The target is a DUF4258 domain-containing protein from Actinomycetes.

Target sequence: MPRKITIHGEERLRQRGITREDVESALNRPHRVKPGQLGSKWVYGYDTEGRILKVCISTNDENTVITAARPDSN

Starting binder sequence: HLSSLSKKERLEKLLDALLRSFKKSEKFARLSIEKRIEYAEAVFIDELEEHVEDIDKEVVKVGWAAVKEAISSGSFNREDILEKLAKAQ

Here is the predicted structure of the unmutated complex.
């Protein structure tokens, strides 16, 4: 079942050049997880090119993607 | 300036900026109430991670409840939101 992404999340992915495939890759290849606010969590995983991507998901809403960013591309 | 503010003061500034931004946004105004709440929550969570580290979860819940009420009522009362935050522990 395809993972839902919020309107805000889609805006951030577009702005940052992050694909849905990158997000799914990171969520399927997690390196580190930390808690977030309001029932969210941050998953640091490996994107399709093996680079670290941090993805925020809502555990209260079927792990919907809230946003994603590259913490450090260098 | 923000680096000298308490965590609670930074949250207050963030909420104020978000509410002003939402009030001006035609995109936001065209969303249903349900979608406005979804969008605002996502933005709030994202911005908290970037700008307000290690803040008490209870204070965040109070701030979010105030924003959600403002969206649901259509009335962005800045003073009411700040008052609720001032009472939060």

The structures here are computed rather than measured, so every effect on binding is a prediction.

## Step 1: D46T

D46T is predicted to impair binding severely. In the binder's second helix, Asp46 hydrogen-bonds to the target's His8 and Thr67 and forms a salt bridge with its Arg12. Threonine keeps only a packing contact with Thr67, and the neighbouring binder residue Glu47 also loses Arg12. This polar, positively charged site probably needs the carboxylate. The starting design remains the template.

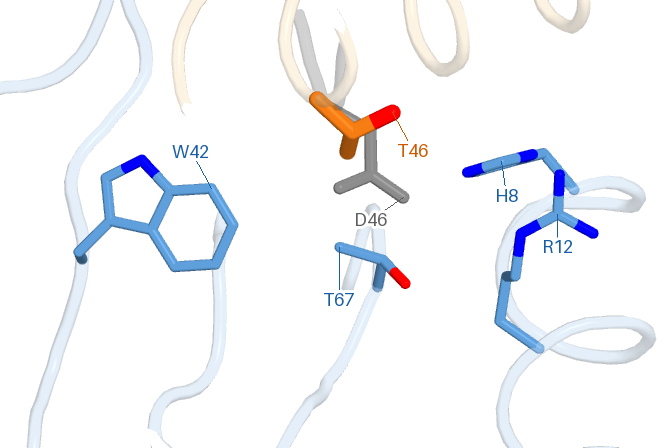
D46T beside target His8, Arg12, Trp42 and Thr67, with the old side chain gray, the new one orange and target residues blue. Only one of the repeated predictions is pictured each time, with dashes for its possible hydrogen bonds; the text goes by what most predictions agree on, which may be fewer bonds.

## Step 2: E38L, E49W, K61F

With E38L, E49W and K61F, predicted affinity is much lower. The binder's Glu38 and Glu49 form salt bridges with target Lys4 and Lys34, respectively, and both bridges disappear. Trp49 lies against the target's Lys34, Trp42 and Tyr44, but Leu38 and Phe61 find no lasting partner. The added hydrophobic surface apparently fails to compensate, though no single substitution can be blamed.

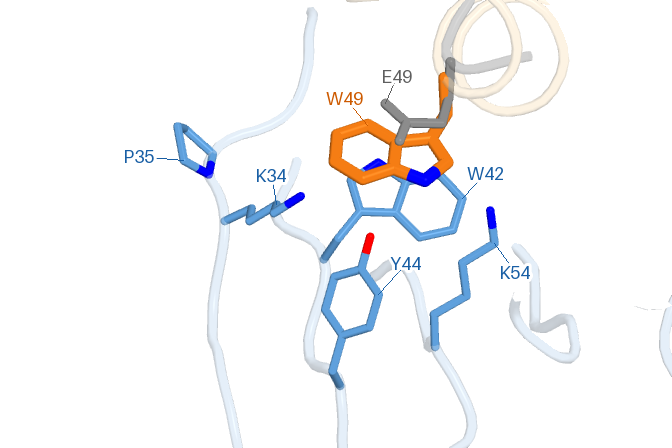
E49W with target Lys34, Pro35, Trp42, Tyr44 and Lys54.

## Step 3: E41Y, D46E, V60P

Together, E41Y, D46E and V60P are predicted to weaken binding. The binder's Tyr41 gains a hydrogen bond to the backbone of target Leu38, while Glu46 keeps the aspartate's polar partners and also reaches target Arg16. However, binder Glu47 loses its bridge to Arg12, and Pro60 gives up valine's contact with Leu38. Proline may also strain the binder's third helix, since it lacks a backbone amide hydrogen.

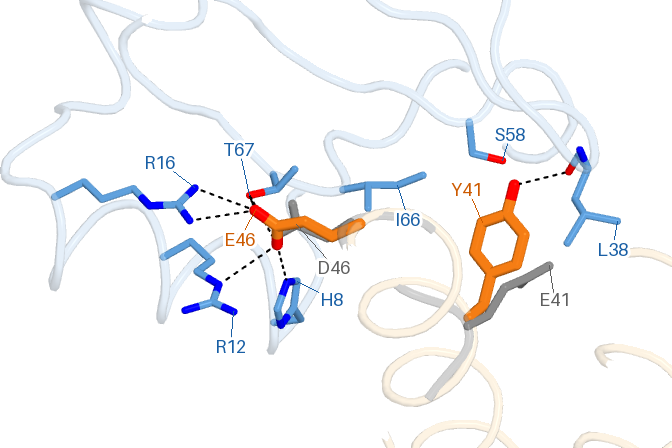
D46E and E41Y among target His8, Arg12, Arg16, Leu38, Ser58, Ile66 and Thr67.

## Step 4: L48E

L48E is predicted to be highly damaging. Both leucine and glutamate rest against the target's Gln37, and the binder even gains contacts elsewhere, so the contacts do not explain the result. One possibility is that this position in the second helix is too sheltered for a charge.

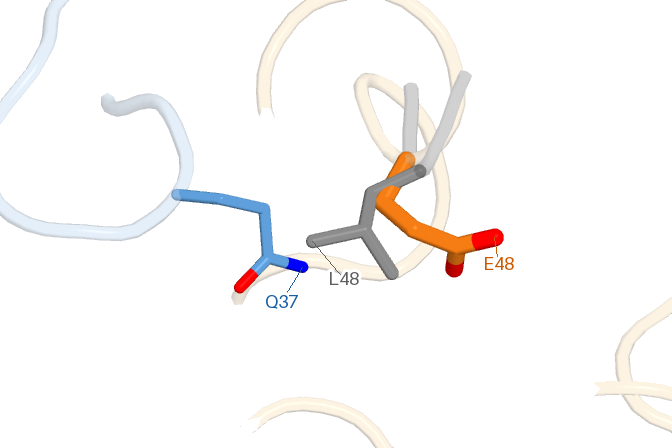
L48E next to target Gln37.

## Step 5: I45V, E49L

The pair I45V and E49L is predicted to be strongly deleterious, and the binder can no longer be placed reliably. In the template, Ile45 sits against target Leu38, Ser40 and Ile66, and Glu49 pairs with target Lys34. Valine may underfill the first site and leucine cannot form the salt bridge, but their shares of the damage are unknown.

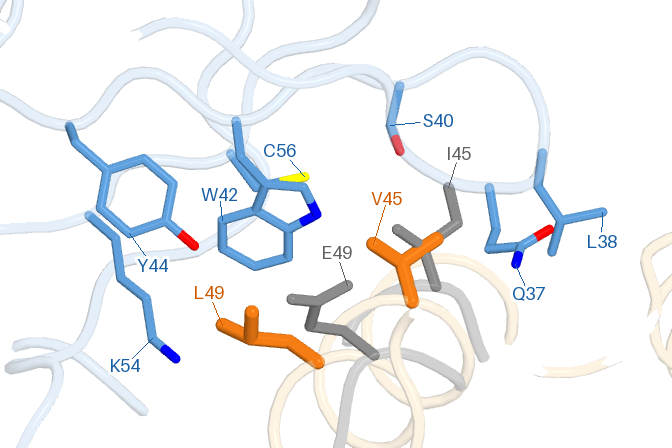
I45V and E49L with target Gln37, Leu38, Ser40, Trp42, Tyr44, Lys54 and Cys56.

## Step 6: L31I, K35M, I55V

Predicted affinity is lower with L31I, K35M and I55V. Leu31, in a binder loop, leans on target Ile7, which the β-branched isoleucine only grazes. Met35 removes a positive charge near target Lys4, and position 55 stays at the margin of target Gln37. At target Glu11, a hydrogen bond from binder Ser25 replaces the salt bridge from binder Lys27. Poorer coverage of Ile7 may outweigh any relief of repulsion.

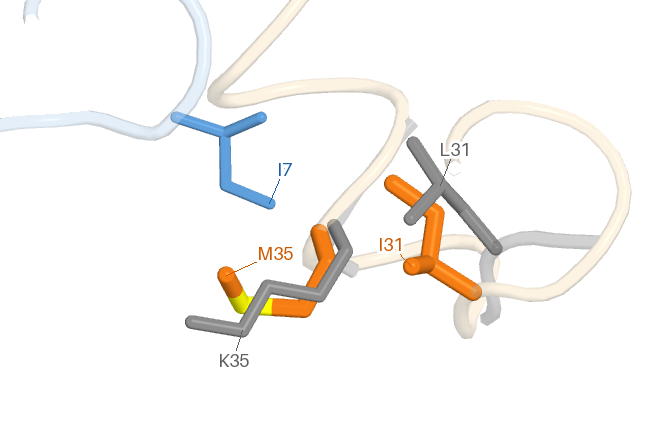
L31I and K35M near target Ile7.

## Step 7: K27F, V43H, V60Y

Combining K27F, V43H and V60Y is predicted to weaken binding greatly. Binder position 27 trades its salt bridge with target Glu11 for contact with Ile7, and His43 adds a hydrogen bond to target His8. Tyr60 keeps target Leu38 but loses Gln37. The binder's Phe44, Ile45 and Leu48 also lose contacts with the target's Gln37–Ser40 segment, suggesting that the larger side chains unseat the second helix.

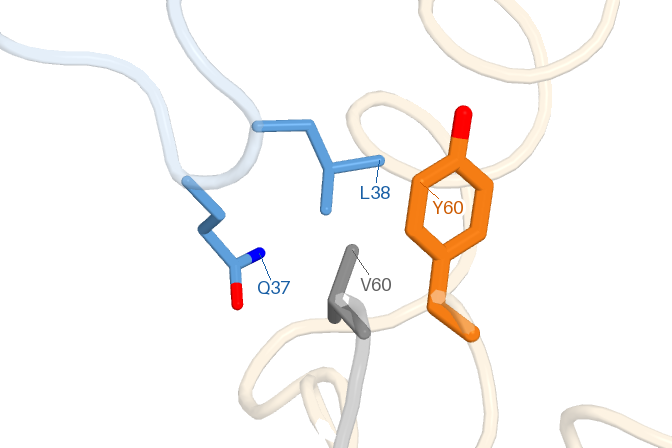
V60Y beside target Gln37 and Leu38.

## Step 8: E49Q, V60A

E49Q with V60A is predicted to be neutral, and the template stays unchanged. The binder's Gln49 loses the bridge to target Lys34 but still lies against Trp42. Ala60 retains target Gln37 without reaching Leu38, and binder Ile55 gains a backbone hydrogen bond to Gln37. The charge at position 49 therefore looks dispensable, at least in this pairing.

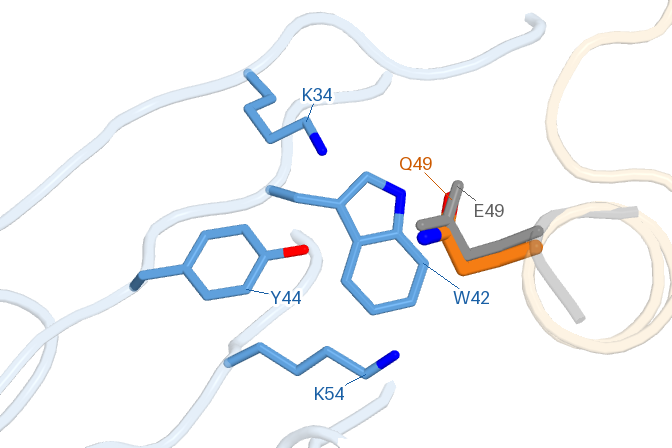
E49Q with target Lys34, Trp42, Tyr44 and Lys54.

## Step 9: A42Y

A large drop in predicted affinity follows A42Y. The binder's Ala42, in the second helix, fits against target Thr6 and His8. Tyrosine keeps these partners and takes over target Ile66 from binder Ile45, while binder Lys27 loses its bridge to Glu11. The ring is plausibly too bulky for such a close approach to the target.

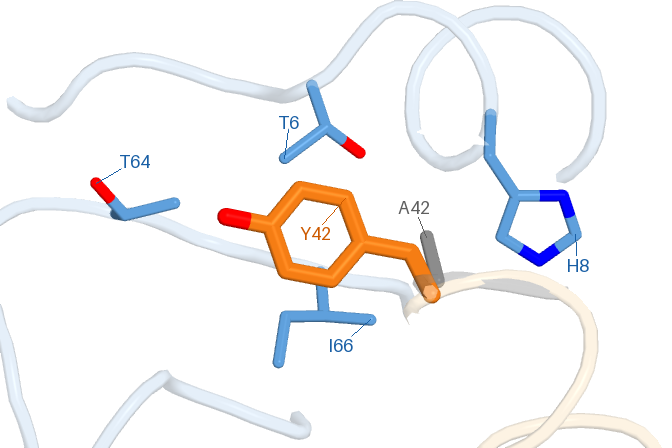
A42Y among target Thr6, His8, Thr64 and Ile66.

## Step 10: E53P

E53P is predicted to improve binding, and this variant becomes the template. Neither glutamate nor proline makes a lasting contact with the target, so the benefit is presumably indirect. Proline restricts the backbone and may steady the loop between the binder's second and third helices, both of which meet target Gln37 and Leu38.

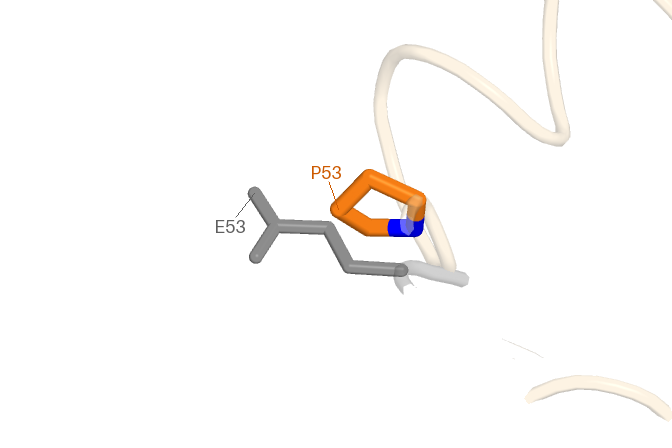
E53P, with no target residue close enough to be drawn.

## Step 11: K27D, F44K, I45F

The substitutions K27D, F44K and I45F are predicted to be very damaging, leaving no dependable model of the complex. In the template, binder Lys27 pairs with target Glu11, and Phe44 and Ile45 both contact target Leu38. Aspartate could repel Glu11, lysine brings charge to a hydrophobic patch, and phenylalanine may crowd the isoleucine's site. Any of these could contribute.

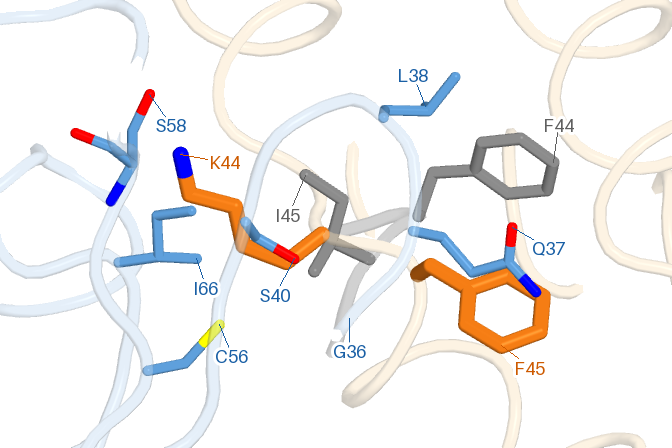
I45F and F44K laid onto the earlier design's pose, with target Gly36, Gln37, Leu38, Ser40, Cys56, Ser58 and Ile66.

## Step 12: D46T

Made on the Pro53 template, D46T is predicted to impair binding. This time the binder's Thr46 keeps a hydrogen bond to target His8 but loses Thr67 and Arg12. Binder Glu47 again lets go of Arg12. In both backgrounds, the neutral threonine appears unable to link these target residues as aspartate does.

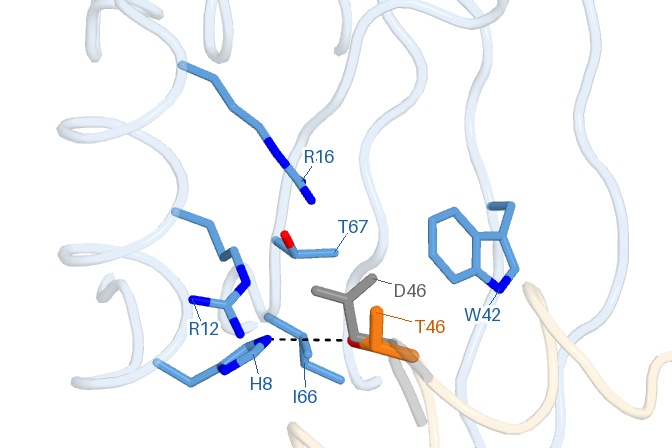
D46T with target His8, Arg12, Arg16, Trp42, Ile66 and Thr67.

## Step 13: Y39S, F44Y, I45K

Predicted affinity is far lower with Y39S, F44Y and I45K, and the binder's position becomes uncertain. The template's Tyr39 spans Ile7, His8 and Glu11 on a target helix and hydrogen-bonds to Glu11, a reach that serine lacks. Tyr44 and Lys45 would add polarity beside target Leu38. Both patches are probably compromised, though the effects cannot be separated.

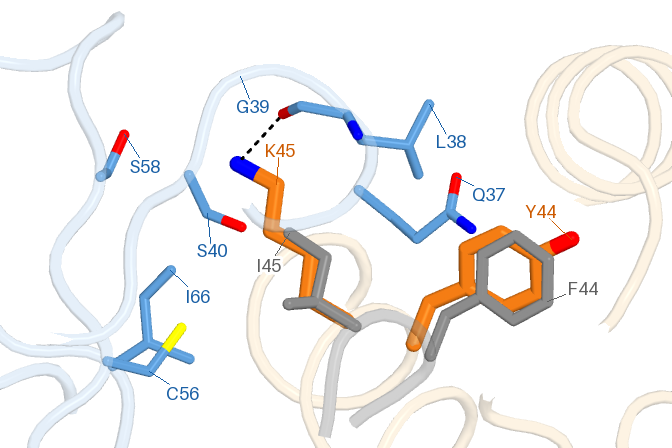
I45K and F44Y with target Gln37, Leu38, Gly39, Ser40, Cys56, Ser58 and Ile66.

## Step 14: E49N, A86L

E49N with A86L is predicted to be advantageous, and both enter the template. Like glutamine earlier, the binder's Asn49 stays against target Trp42 without the bridge to Lys34. Position 86, in the fourth helix, has no stable target contact before or after. The contacts leave the gain unexplained; it could come from the shorter amide, from leucine stabilizing the binder, or from both.

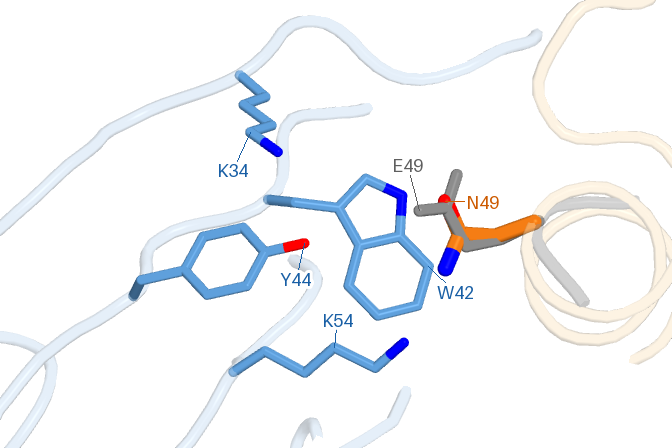
E49N with target Lys34, Trp42, Tyr44 and Lys54.

## Step 15: S25A, L31F, E58K

The set S25A, L31F and E58K is predicted to weaken binding sharply. The template's Ser25 hydrogen-bonds to target Glu11, which alanine cannot do. Phe31 loses leucine's contact with target Ile7, although binder Phe28 picks it up. Position 58 has no regular target partner with either charge. A looser fit of the binder loop against the target helix is a plausible cause.

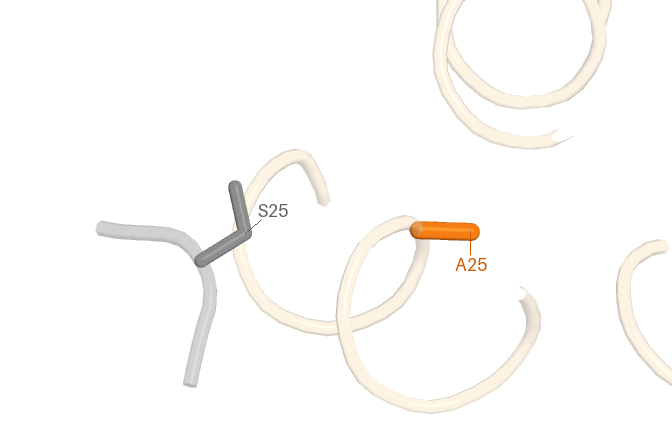
S25A, with the old binder laid onto the new pose and no target residue close enough to be drawn.

## Step 16: L31M, I33V, A42N

L31M, I33V and A42N are together predicted to strengthen binding, and all are carried forward. The binder's flexible Met31 preserves the contact with target Ile7, while Val33 makes no steady one. Asn42 meets target Thr6, His8 and Ile66, the last at the expense of binder Ile45. Tyrosine had the same partners, so asparagine's smaller size may matter.

New polar links also appear, from binder Ser21 to target Arg12, Asp46 to Arg16, and Asn49 to Lys54. The gain cannot be assigned to any one substitution.

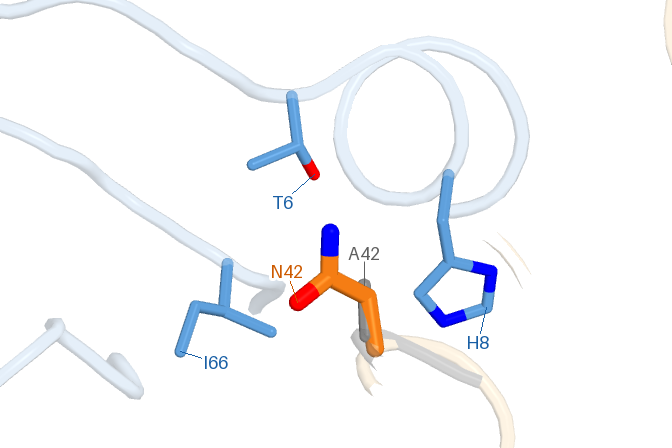
A42N among target Thr6, His8 and Ile66.

## The resulting design

The best design overall carries L31M, I33V, A42N, E49N, E53P and A86L. Its interface is modelled with confidence, and its predicted affinity is much higher than that of the starting binder.

Final binder sequence: HLSSLSKKERLEKLLDALLRSFKKSEKFARMSVEKRIEYAENVFIDELNEHVPDIDKEVVKVGWAAVKEAISSGSFNREDILEKLLKAQ

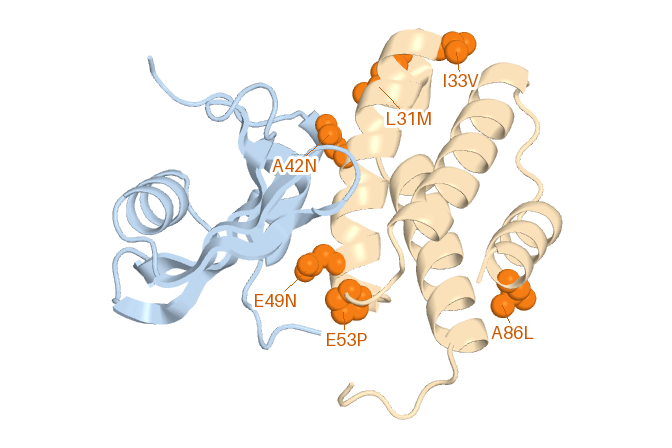
The final complex, with the target pale blue, the binder pale orange and side chains that differ from the start as orange spheres.

## What the target wants

The predictions favor a binder whose second helix spans a polar site and a hydrophobic patch. The polar site, formed by target His8, Arg12, Arg16 and Thr67, is best served by aspartate at binder position 46, supported by Glu47 and Ser21. Around target Gln37 and Leu38, the favored binder side chains are nonpolar: Phe44, Ile45, Leu48, Val60 and Trp64.

Along target Ile7 and Glu11, the models favor binder Tyr39, a hydrogen-bonding Ser25, and leucine or methionine at position 31. Alanine or asparagine suits position 42, a neutral amide at 49 is compatible with target Trp42, and proline is favored at 53, outside the direct contacts.

The clearest things to avoid, each tested alone, are threonine at binder position 46, glutamate at 48 and tyrosine at 42. Every variant that replaces Ile45 loses a reliable pose, although each carries other substitutions too. Extra contacts alone are a poor guide, since several designs gain them while their predicted affinity falls.